Client: The target is a cupin domain with this sequence: MSRFMTIKAEEIAEAFETERRQYFVGNLKRPQHIPFVKSETTEMGLTAYDKFTGEPAHRHSVAKEYAYVISGRTQYMDLDTREIYEYHAGDFFVTFPGTTYVQKAEAGTKMIFVKEPSINDKELVPMDEEAQKWMETEF

The starting minibinder is: MSKGLRKPLKVSGDPILAVYLVENEEEAREKLGKLAKRIDVYYMVTEVNGKVYAVVFNEDEGLDAEEAEKIADEIFEGVEKEEVEEEEEQ

In silico complex, binder last:
């Protein structure tokens, strides 16, 4: 019996033709095109934006999310402080539980994300006009 | 003016699956937390004109909307369910 589980880069790339997020580890309660390792304590995956993309405002009520930027550029606005953070390839950051933010990413951006625990705690929040316009405004 | 919760909300393009009028934010988060443990839905807690709402969104990936709404209705048993305005204008 194999002691390794492997998903090859070409298989991952094919999965991204239809979805921009792939989970390698996590407590996913729905099917995914590629296999993943089931875990309740660790969620890990890859997000790839093939075009300029705004991610709607949200928060995670319990989980901490770590991110590492593989390529490209992404910006986050903290909706409570209105401070804007910009991250490029090689940058690492953490969003702590309860932080409310909106994100946008330029085309070609790829990020590894890790969330602990792996639970469904993503809460969408309303965006005001300023945040909506910011999210929709390309770099 | 605005008809229902969807028009004033600036969230993802996911359609609203169900809306419940709850007594307070604590009730909304308790019940939504139970729902999120059973199915992969997104949710929101919002206040409009002093009333607190728990809003459940249909996720894009393979979710059976009828089953998800049934589970939500079970968890929100006894809570007033609001009519959801259609996205299309008549």
């Amino acid at each position: 019996m194999s002691r390794f589980m492997t998903i090859k880069a070409e298989e991952i790339a094919e999965a991204f033709e239809t979805e921009r997020r792939q989970y390698f580890v996590g407590n996913l309660k729905r099917p995914q095109h590629i296999p993943f390792v089931k875990s309740e304590t660790t969620e890990m995956g890859l997000t790839a934006y093939d075009k300029f993309t705004g991610e709607p405002a949200h928060r995670h009520s319990v989980a901490k999310e770590y991110a590492y930027v593989i390529s490209g550029r992404t910006q986050y606005m903290d909706l409570d402080t209105r401070e804007i953070y910009e991250y490029h390839a090689g940058d690492f950051f953490v969003t702590f539980p309860g932080t409310t933010y909106v994100q946008k990413a330029e085309a070609g951006t790829k990020m590894i994300f890790v969330k602990e625990p792996s639970i469904n705690d993503k809460e969408l929040v309303p965006m005001d006009e300023e945040a909506q316009k910011w999210m929709e405004t390309e770099f | 003016m605005s008809k229902g919760l969807r028009k004033p909300l600036k969230v993802s393009g996911d359609p609203i699956l169900a809306v419940y009028l709850v007594e307070n934010e604590e009730e909304a988060r308790e019940k939504l937390g139970k729902l999120a443990k059973r199915i992969d839905v997104y949710y929101m807690v919002t206040e409009v004109n002093g009333k607190v709402y728990a809003v459940v969104f249909n996720e894009d990936e393979g979710l059976d909307a009828e089953e998800a709404e049934k589970i939500a209705d079970e968890i929100f048993e006894g809570v007033e369910k609001e009519e959801v305005e259609e996205e299309e204008e008549q």

Consultant: All structures and effects on binding here are computed estimates, untested by experiment.

Client: Is the binder's D40N variant predicted to bind the target more strongly?

Consultant: No, it is predicted to bind more weakly, so the starting design remains the baseline, meaning the best design so far. The substitution removes a negative charge from a binder loop while keeping a similar shape. Neither design can be placed reliably on the target, so contacts cannot explain the loss.

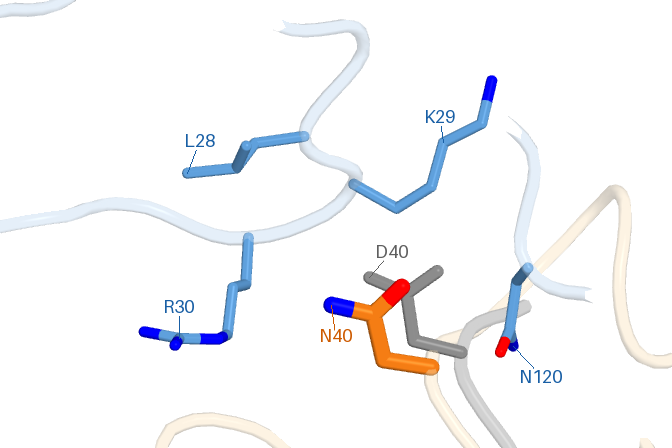
Binder substitution D40N, with the old side chain in gray, the new one in orange, and target residues L28, K29, R30 and N120 in blue. Here and below, any dashes link polar atoms that lie close in one sampled model; only those that persist from model to model count as bonds in the text.

Client: Is D40Y a gain or a loss for binding, in your view?

Consultant: A predicted loss. This time a large aromatic side chain replaces the loop's aspartate, and the binding arrangement is still uncertain. Both replacements remove the charge, which may matter here, but that is only an inference.

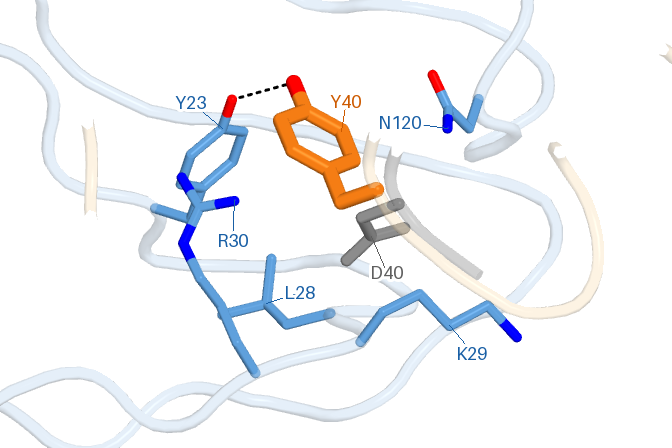
Binder substitution D40Y with target residues Y23, L28, K29, R30 and N120.

Client: True or false: M44G weakens binding to the target.

Consultant: True, as modelled. The substitution strips a side chain from the binder's second strand. Glycine offers little packing surface and generally suits strands poorly, though without a dependable complex for either design the cause stays open.

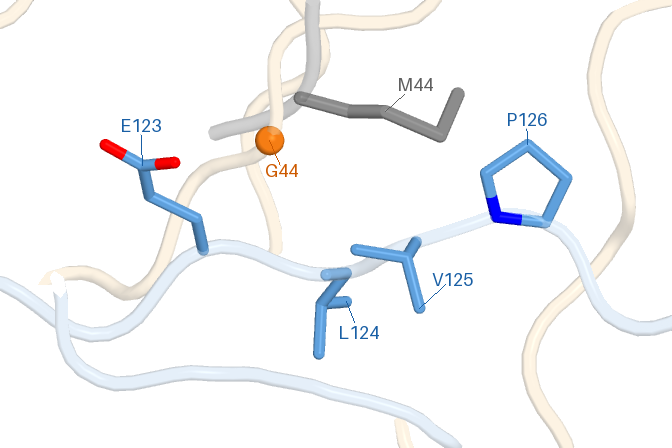
Binder substitution M44G with target residues E123, L124, V125 and P126.

Client: Tell me whether the R29A variant gains or loses affinity.

Consultant: It is expected to lose affinity, and the baseline stands. A long, positive side chain on the binder's second helix shrinks to a methyl group. The binder's placement is unclear before and after, so no particular contact can be blamed.

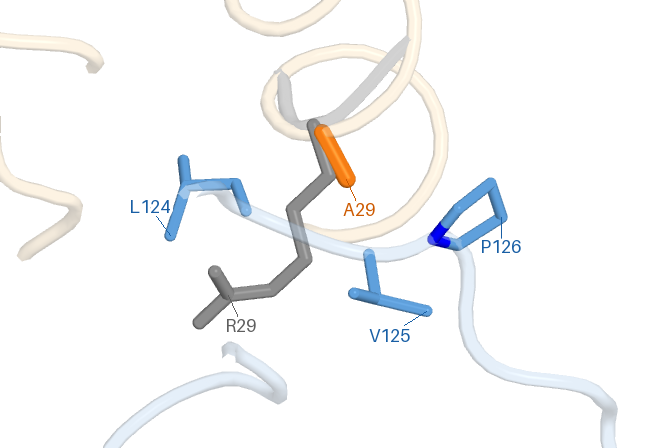
Binder substitution R29A, with the old binder overlaid on the new pose, beside target residues L124, V125 and P126.

Client: Is the Y42D variant predicted to bind more strongly?

Consultant: Yes, it is predicted to bind more strongly, and it becomes the baseline. With Y42 on its second strand, the binder has no well-defined position on the target. With D42 it has one, and the aspartate rests against target K122 and L124 and forms a salt bridge with K122. A small acid beside that lysine plausibly helps the strand settle.

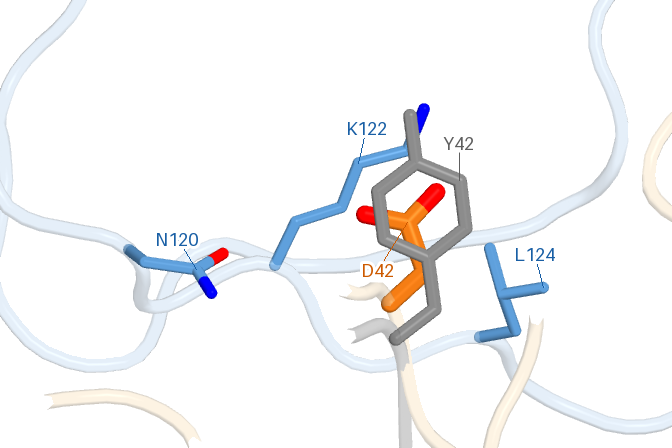
Binder substitution Y42D with target residues N120, K122 and L124.

Client: On that baseline, is R29E a gain or a loss?

Consultant: A large predicted loss. Binder R29 forms a salt bridge with target E123, despite lying near the positive target R59. Glutamate might seem a better neighbor for R59, but the variant no longer docks convincingly. The pairing with E123 probably outweighs the nearby repulsion.

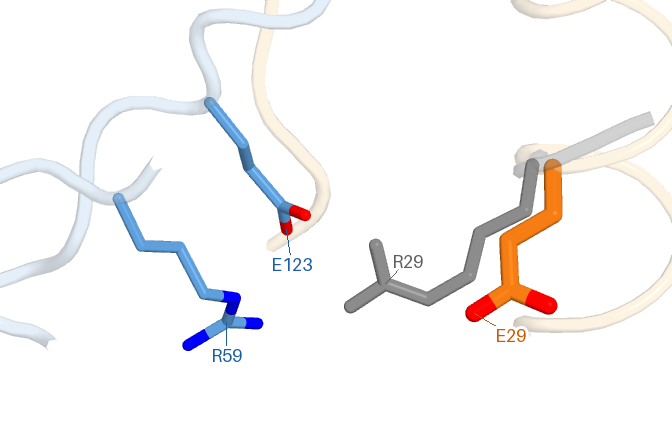
Binder substitution R29E, overlaid on the earlier design's pose, with target residues R59 and E123.

Client: True or false: F57E weakens binding.

Consultant: True, computed binding becomes far weaker. F57, on the binder's third strand, lies against target L124, whereas the glutamate variant has no reliable placement. The likely cost is putting a charge where an aromatic ring covers a hydrophobic side chain.

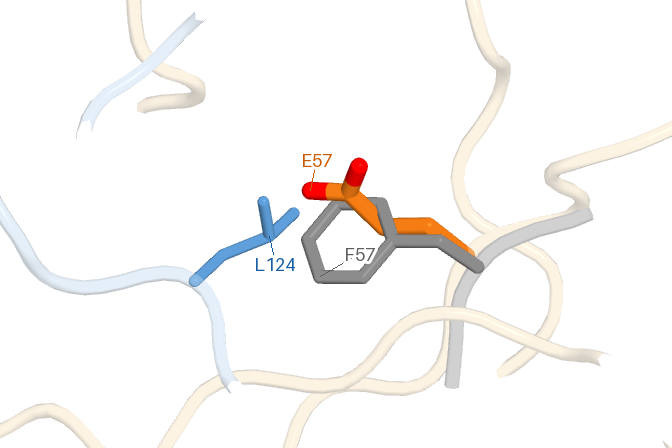
Binder substitution F57E with target residue L124.

Client: Tell me whether I39V gains or loses affinity.

Consultant: Neither; predicted affinity is about the same, and the baseline keeps I39. Either residue in this binder loop makes a hydrogen bond to target N120 through its backbone. That may be why a slightly shorter side chain matters so little.

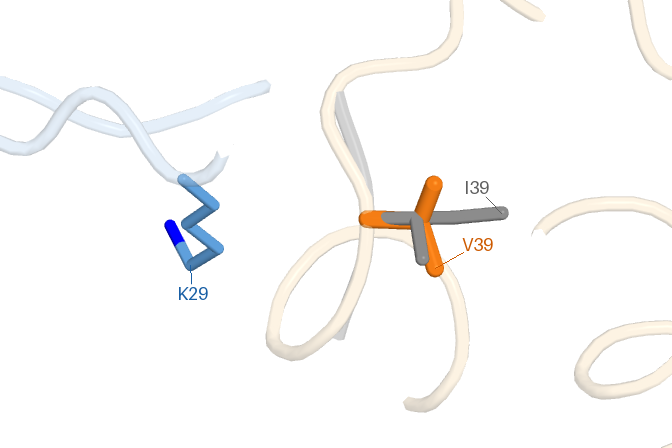
Binder substitution I39V with target residue K29.

Client: Is the D14Y variant predicted to bind more strongly?

Consultant: Yes, modelled binding is stronger, and D14Y joins Y42D in the baseline. In its binder loop, D14 only grazes target L124. Tyrosine packs against target P56 and L124 and forms hydrogen bonds with target E55 and K122, so its ring seems to cover surface that aspartate leaves open.

Other contacts rearrange. Binder D40 trades a hydrogen bond to the backbone of target R30 for a backbone-to-backbone bond with target K29. Binder E59 gains a salt bridge with target R20 but approaches the like-charged target E55, and binder D42 loses its bridge to target K122.

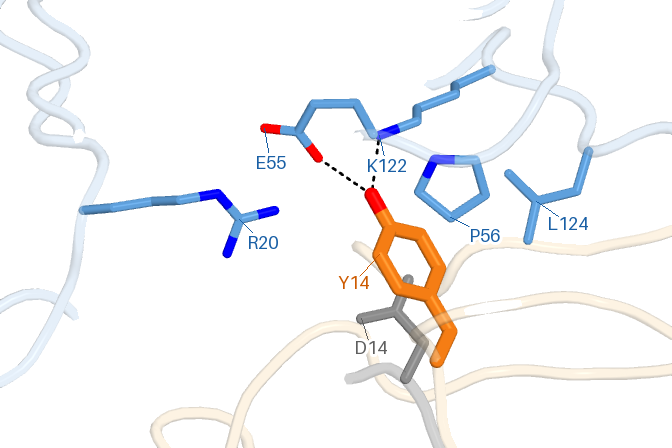
Binder substitution D14Y with target residues R20, E55, P56, K122 and L124.

Client: Would you call K37D a gain or a loss?

Consultant: A wash in the predictions, so K37 stays. This position on the binder's second helix only brushes target K29, whether it holds lysine or aspartate. The contact is presumably too marginal for a charge reversal to register.

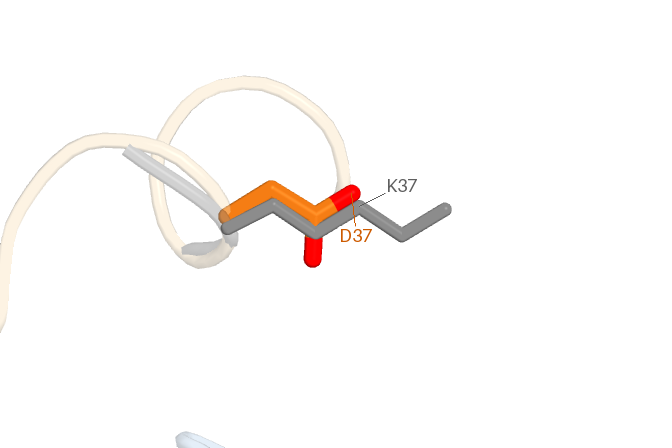
Binder substitution K37D, with no target residue near enough to be drawn.

Client: True or false: R29M weakens binding.

Consultant: True, and the predicted drop is large. Methionine keeps much of arginine's length and avoids repelling target R59, but it cannot form the salt bridge with target E123. The binder's placement becomes uncertain, suggesting that length alone is not enough here.

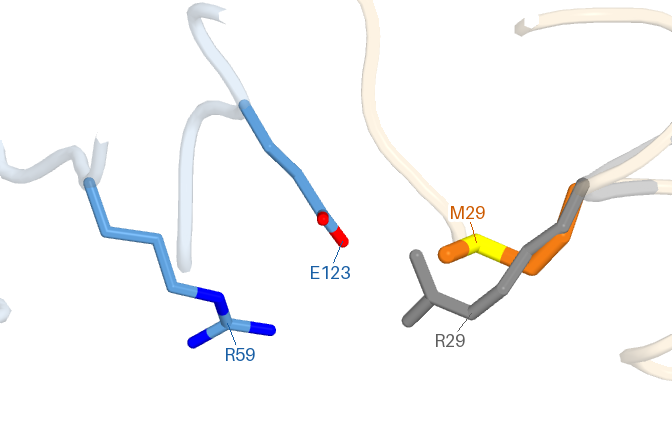
Binder substitution R29M, overlaid on the earlier design's pose, with target residues R59 and E123.

Client: Does the Y14R variant gain or lose affinity?

Consultant: It is expected to lose affinity. The tyrosine's packing against target P56 and L124 disappears, along with its hydrogen bonds, and arginine sits near the positive target residues R20 and K122. Binder E59 also switches its salt bridge from target R20 to target R30. Lost packing and charge repulsion could both contribute.

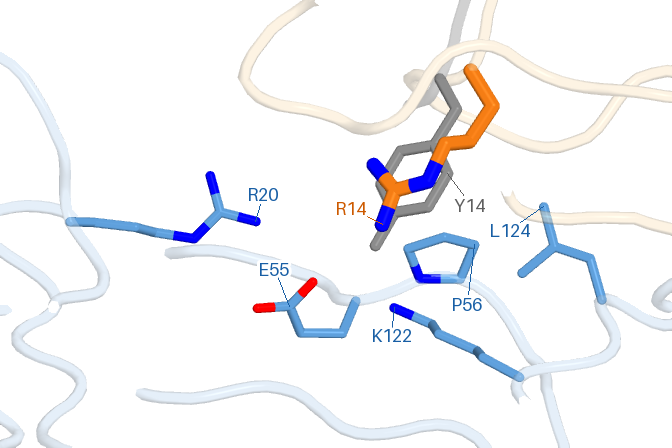
Binder substitution Y14R with target residues R20, E55, P56, K122 and L124.

Client: Is Y14E predicted to bind more strongly?

Consultant: No, it is predicted to bind far more weakly. Glutamate still meets target L124 but lacks the tyrosine's contacts with target P56, E55 and K122. Binder D42 recovers its bridge to target K122, while binder D40 loses its backbone bond with target K29 and binder E59 its bridge with target R20. Charges of either sign seem poorly suited to position 14.

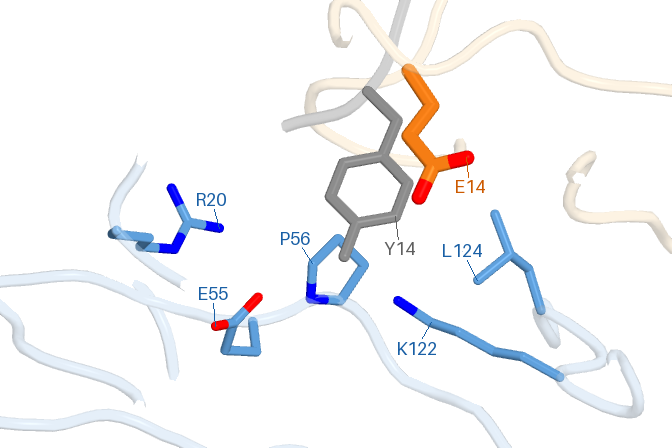
Binder substitution Y14E with target residues R20, E55, P56, K122 and L124.

Client: With Y14 now in the baseline, is R29E a gain or a loss?

Consultant: Again a large computed loss. Binder R29 still pairs with target E123 in this baseline, and reversing its charge leaves the complex poorly defined. The added contacts from binder Y14 apparently cannot compensate.

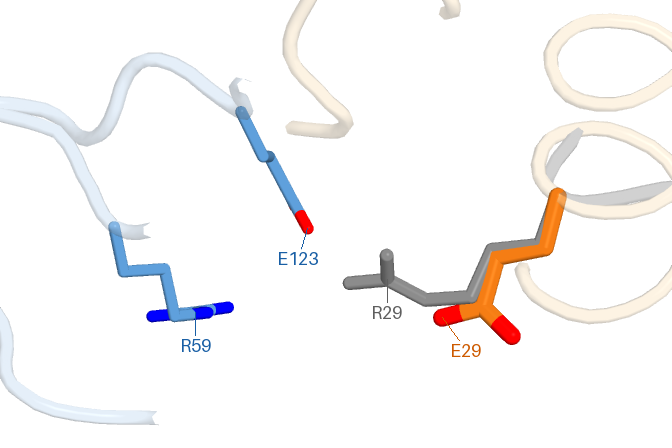
Binder substitution R29E, superimposed on the earlier design's pose, beside target residues R59 and E123.

Client: True or false: G62V weakens binding.

Consultant: False, predicted binding strengthens, and G62V enters the baseline. The glycine, in a binder loop, makes only glancing contact with target E19 and P31. Valine rests against target R30, whose long side chain offers nonpolar surface as well as charge. Binder D60 also gains a salt bridge with target R20, while binder D42 loses its packing with target L124. The new loop contacts plausibly account for the gain.

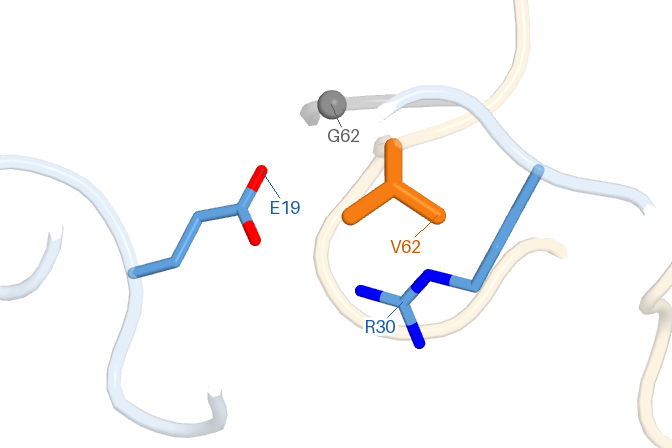
Binder substitution G62V with target residues E19 and R30.

Client: Tell me whether A36E gains or loses affinity.

Consultant: It loses a great deal of predicted affinity. A36, on the binder's second helix, nestles against target N120 and forms a hydrogen bond to it through the backbone. With glutamate, no trustworthy arrangement emerges. The spot may be too tight for a longer, charged side chain.

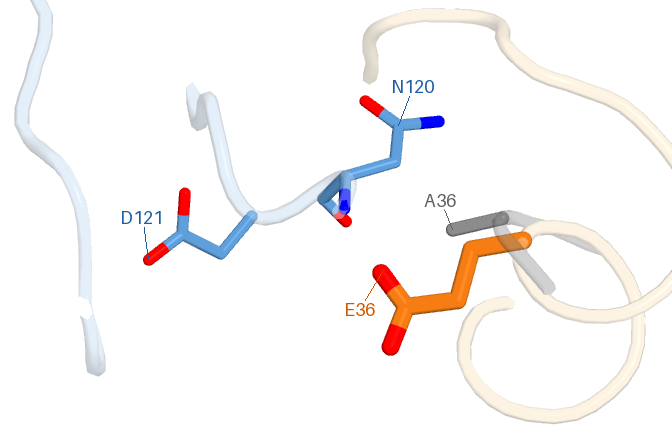
Binder substitution A36E, overlaid on the earlier design's pose, with target residues N120 and D121.

Client: Is the R29Y variant predicted to bind more strongly?

Consultant: No, its modelled binding is much weaker. The salt bridge with target E123 is gone, the tyrosine finds no consistent partner, and the binder shifts on the target. Aromatic bulk seems no substitute for the positive charge.

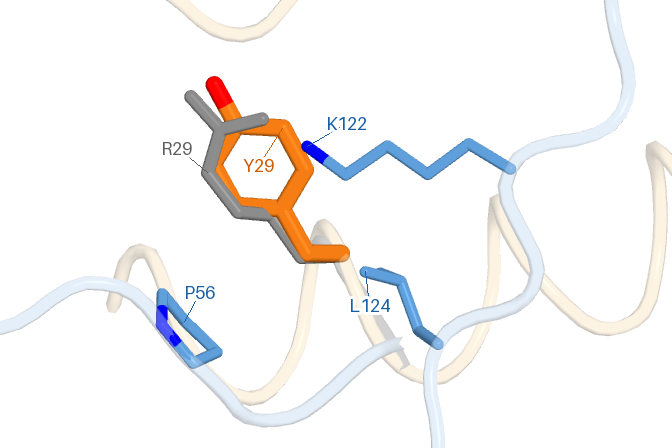
Binder substitution R29Y, with the old binder overlaid on the new pose, beside target residues P56, K122 and L124.

Client: Is F57Y a gain or a loss, in your view?

Consultant: A predicted gain, and it is carried into the baseline. Both rings lie against target L124, and the added hydroxyl shows no new hydrogen bond to the target. Binder D42 regains its packing with L124. Meanwhile, binder Y14 loses its hydrogen bond to target E55 and its packing with target K122, and binder A36 loses its backbone bond to target N120. These changes do not clearly explain the improvement.

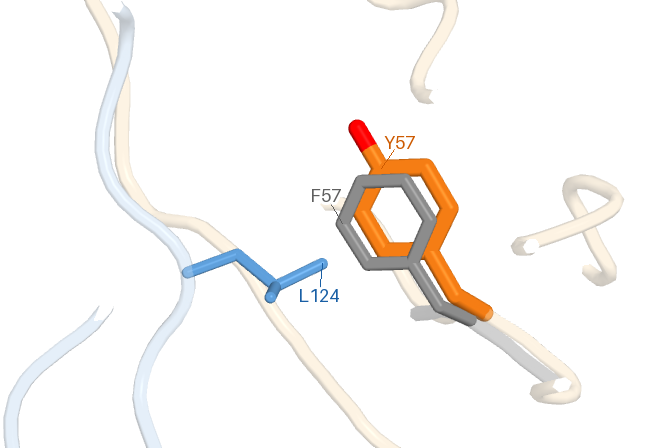
Binder substitution F57Y with target residue L124.

Client: True or false: Y14M weakens binding.

Consultant: False; computed binding barely shifts, and the baseline keeps Y14. Methionine preserves the packing against target P56 and L124 but gives up the hydrogen bond to target K122, and binder V11 loses its packing with L124. This suggests that covering the nonpolar patch matters more at position 14 than the tyrosine's hydroxyl does.

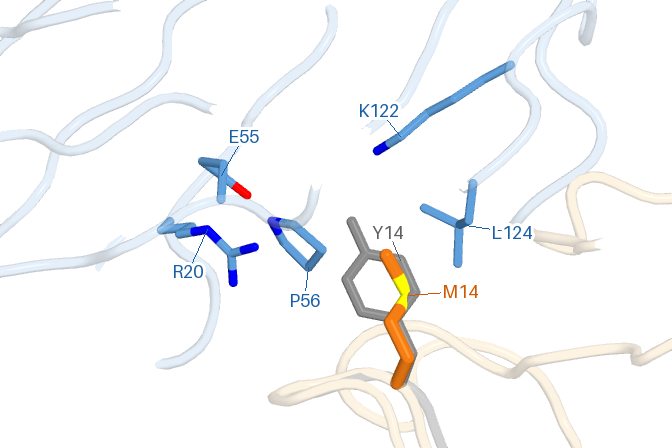
Binder substitution Y14M with target residues R20, E55, P56, K122 and L124.

Client: Which design comes out best overall?

Consultant: The one carrying Y42D, D14Y, G62V and F57Y. It is predicted to bind far better than the starting design, with a confidently modelled interface.

Its sequence is: MSKGLRKPLKVSGYPILAVYLVENEEEAREKLGKLAKRIDVDYMVTEVNGKVYAVVYNEDEVLDAEEAEKIADEIFEGVEKEEVEEEEEQ

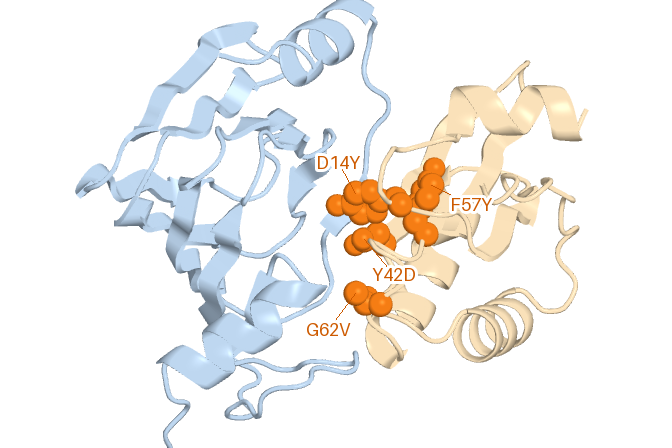
The whole final complex, with the target in pale blue, the binder in pale orange, and the side chains that differ from the start as orange spheres.

Client: What does this target want from a binder?

Consultant: The predictions favor covering target L124 and the nearby P56. Binder V11 and Y14 reach both, while binder D42, M44 and Y57 gather around L124. Position 14 does best with a sizeable uncharged side chain, tyrosine or methionine. Position 57 favors an aromatic ring, tyrosine over phenylalanine. At position 42, aspartate is preferred to tyrosine, although its salt bridge is absent from the final model.

Backbone hydrogen bonds appear to align the partners: binder Y43 with target L124, binder D40 with target K29, and binder I39 and V41 with target N120. Around them, the predictions favor arginine at binder position 29 to pair with target E123, a small alanine at 36 against target N120, and valine at 62, which joins binder L63 against target R30. The acidic binder residues E59 and D60 pair with target R20, and E59 also with target R21.

The predictions argue against replacing binder R29, placing a charge at position 14, or putting glutamate at 36 or 57. They also disfavor D40N, D40Y and M44G, though the structural reasons there are uncertain.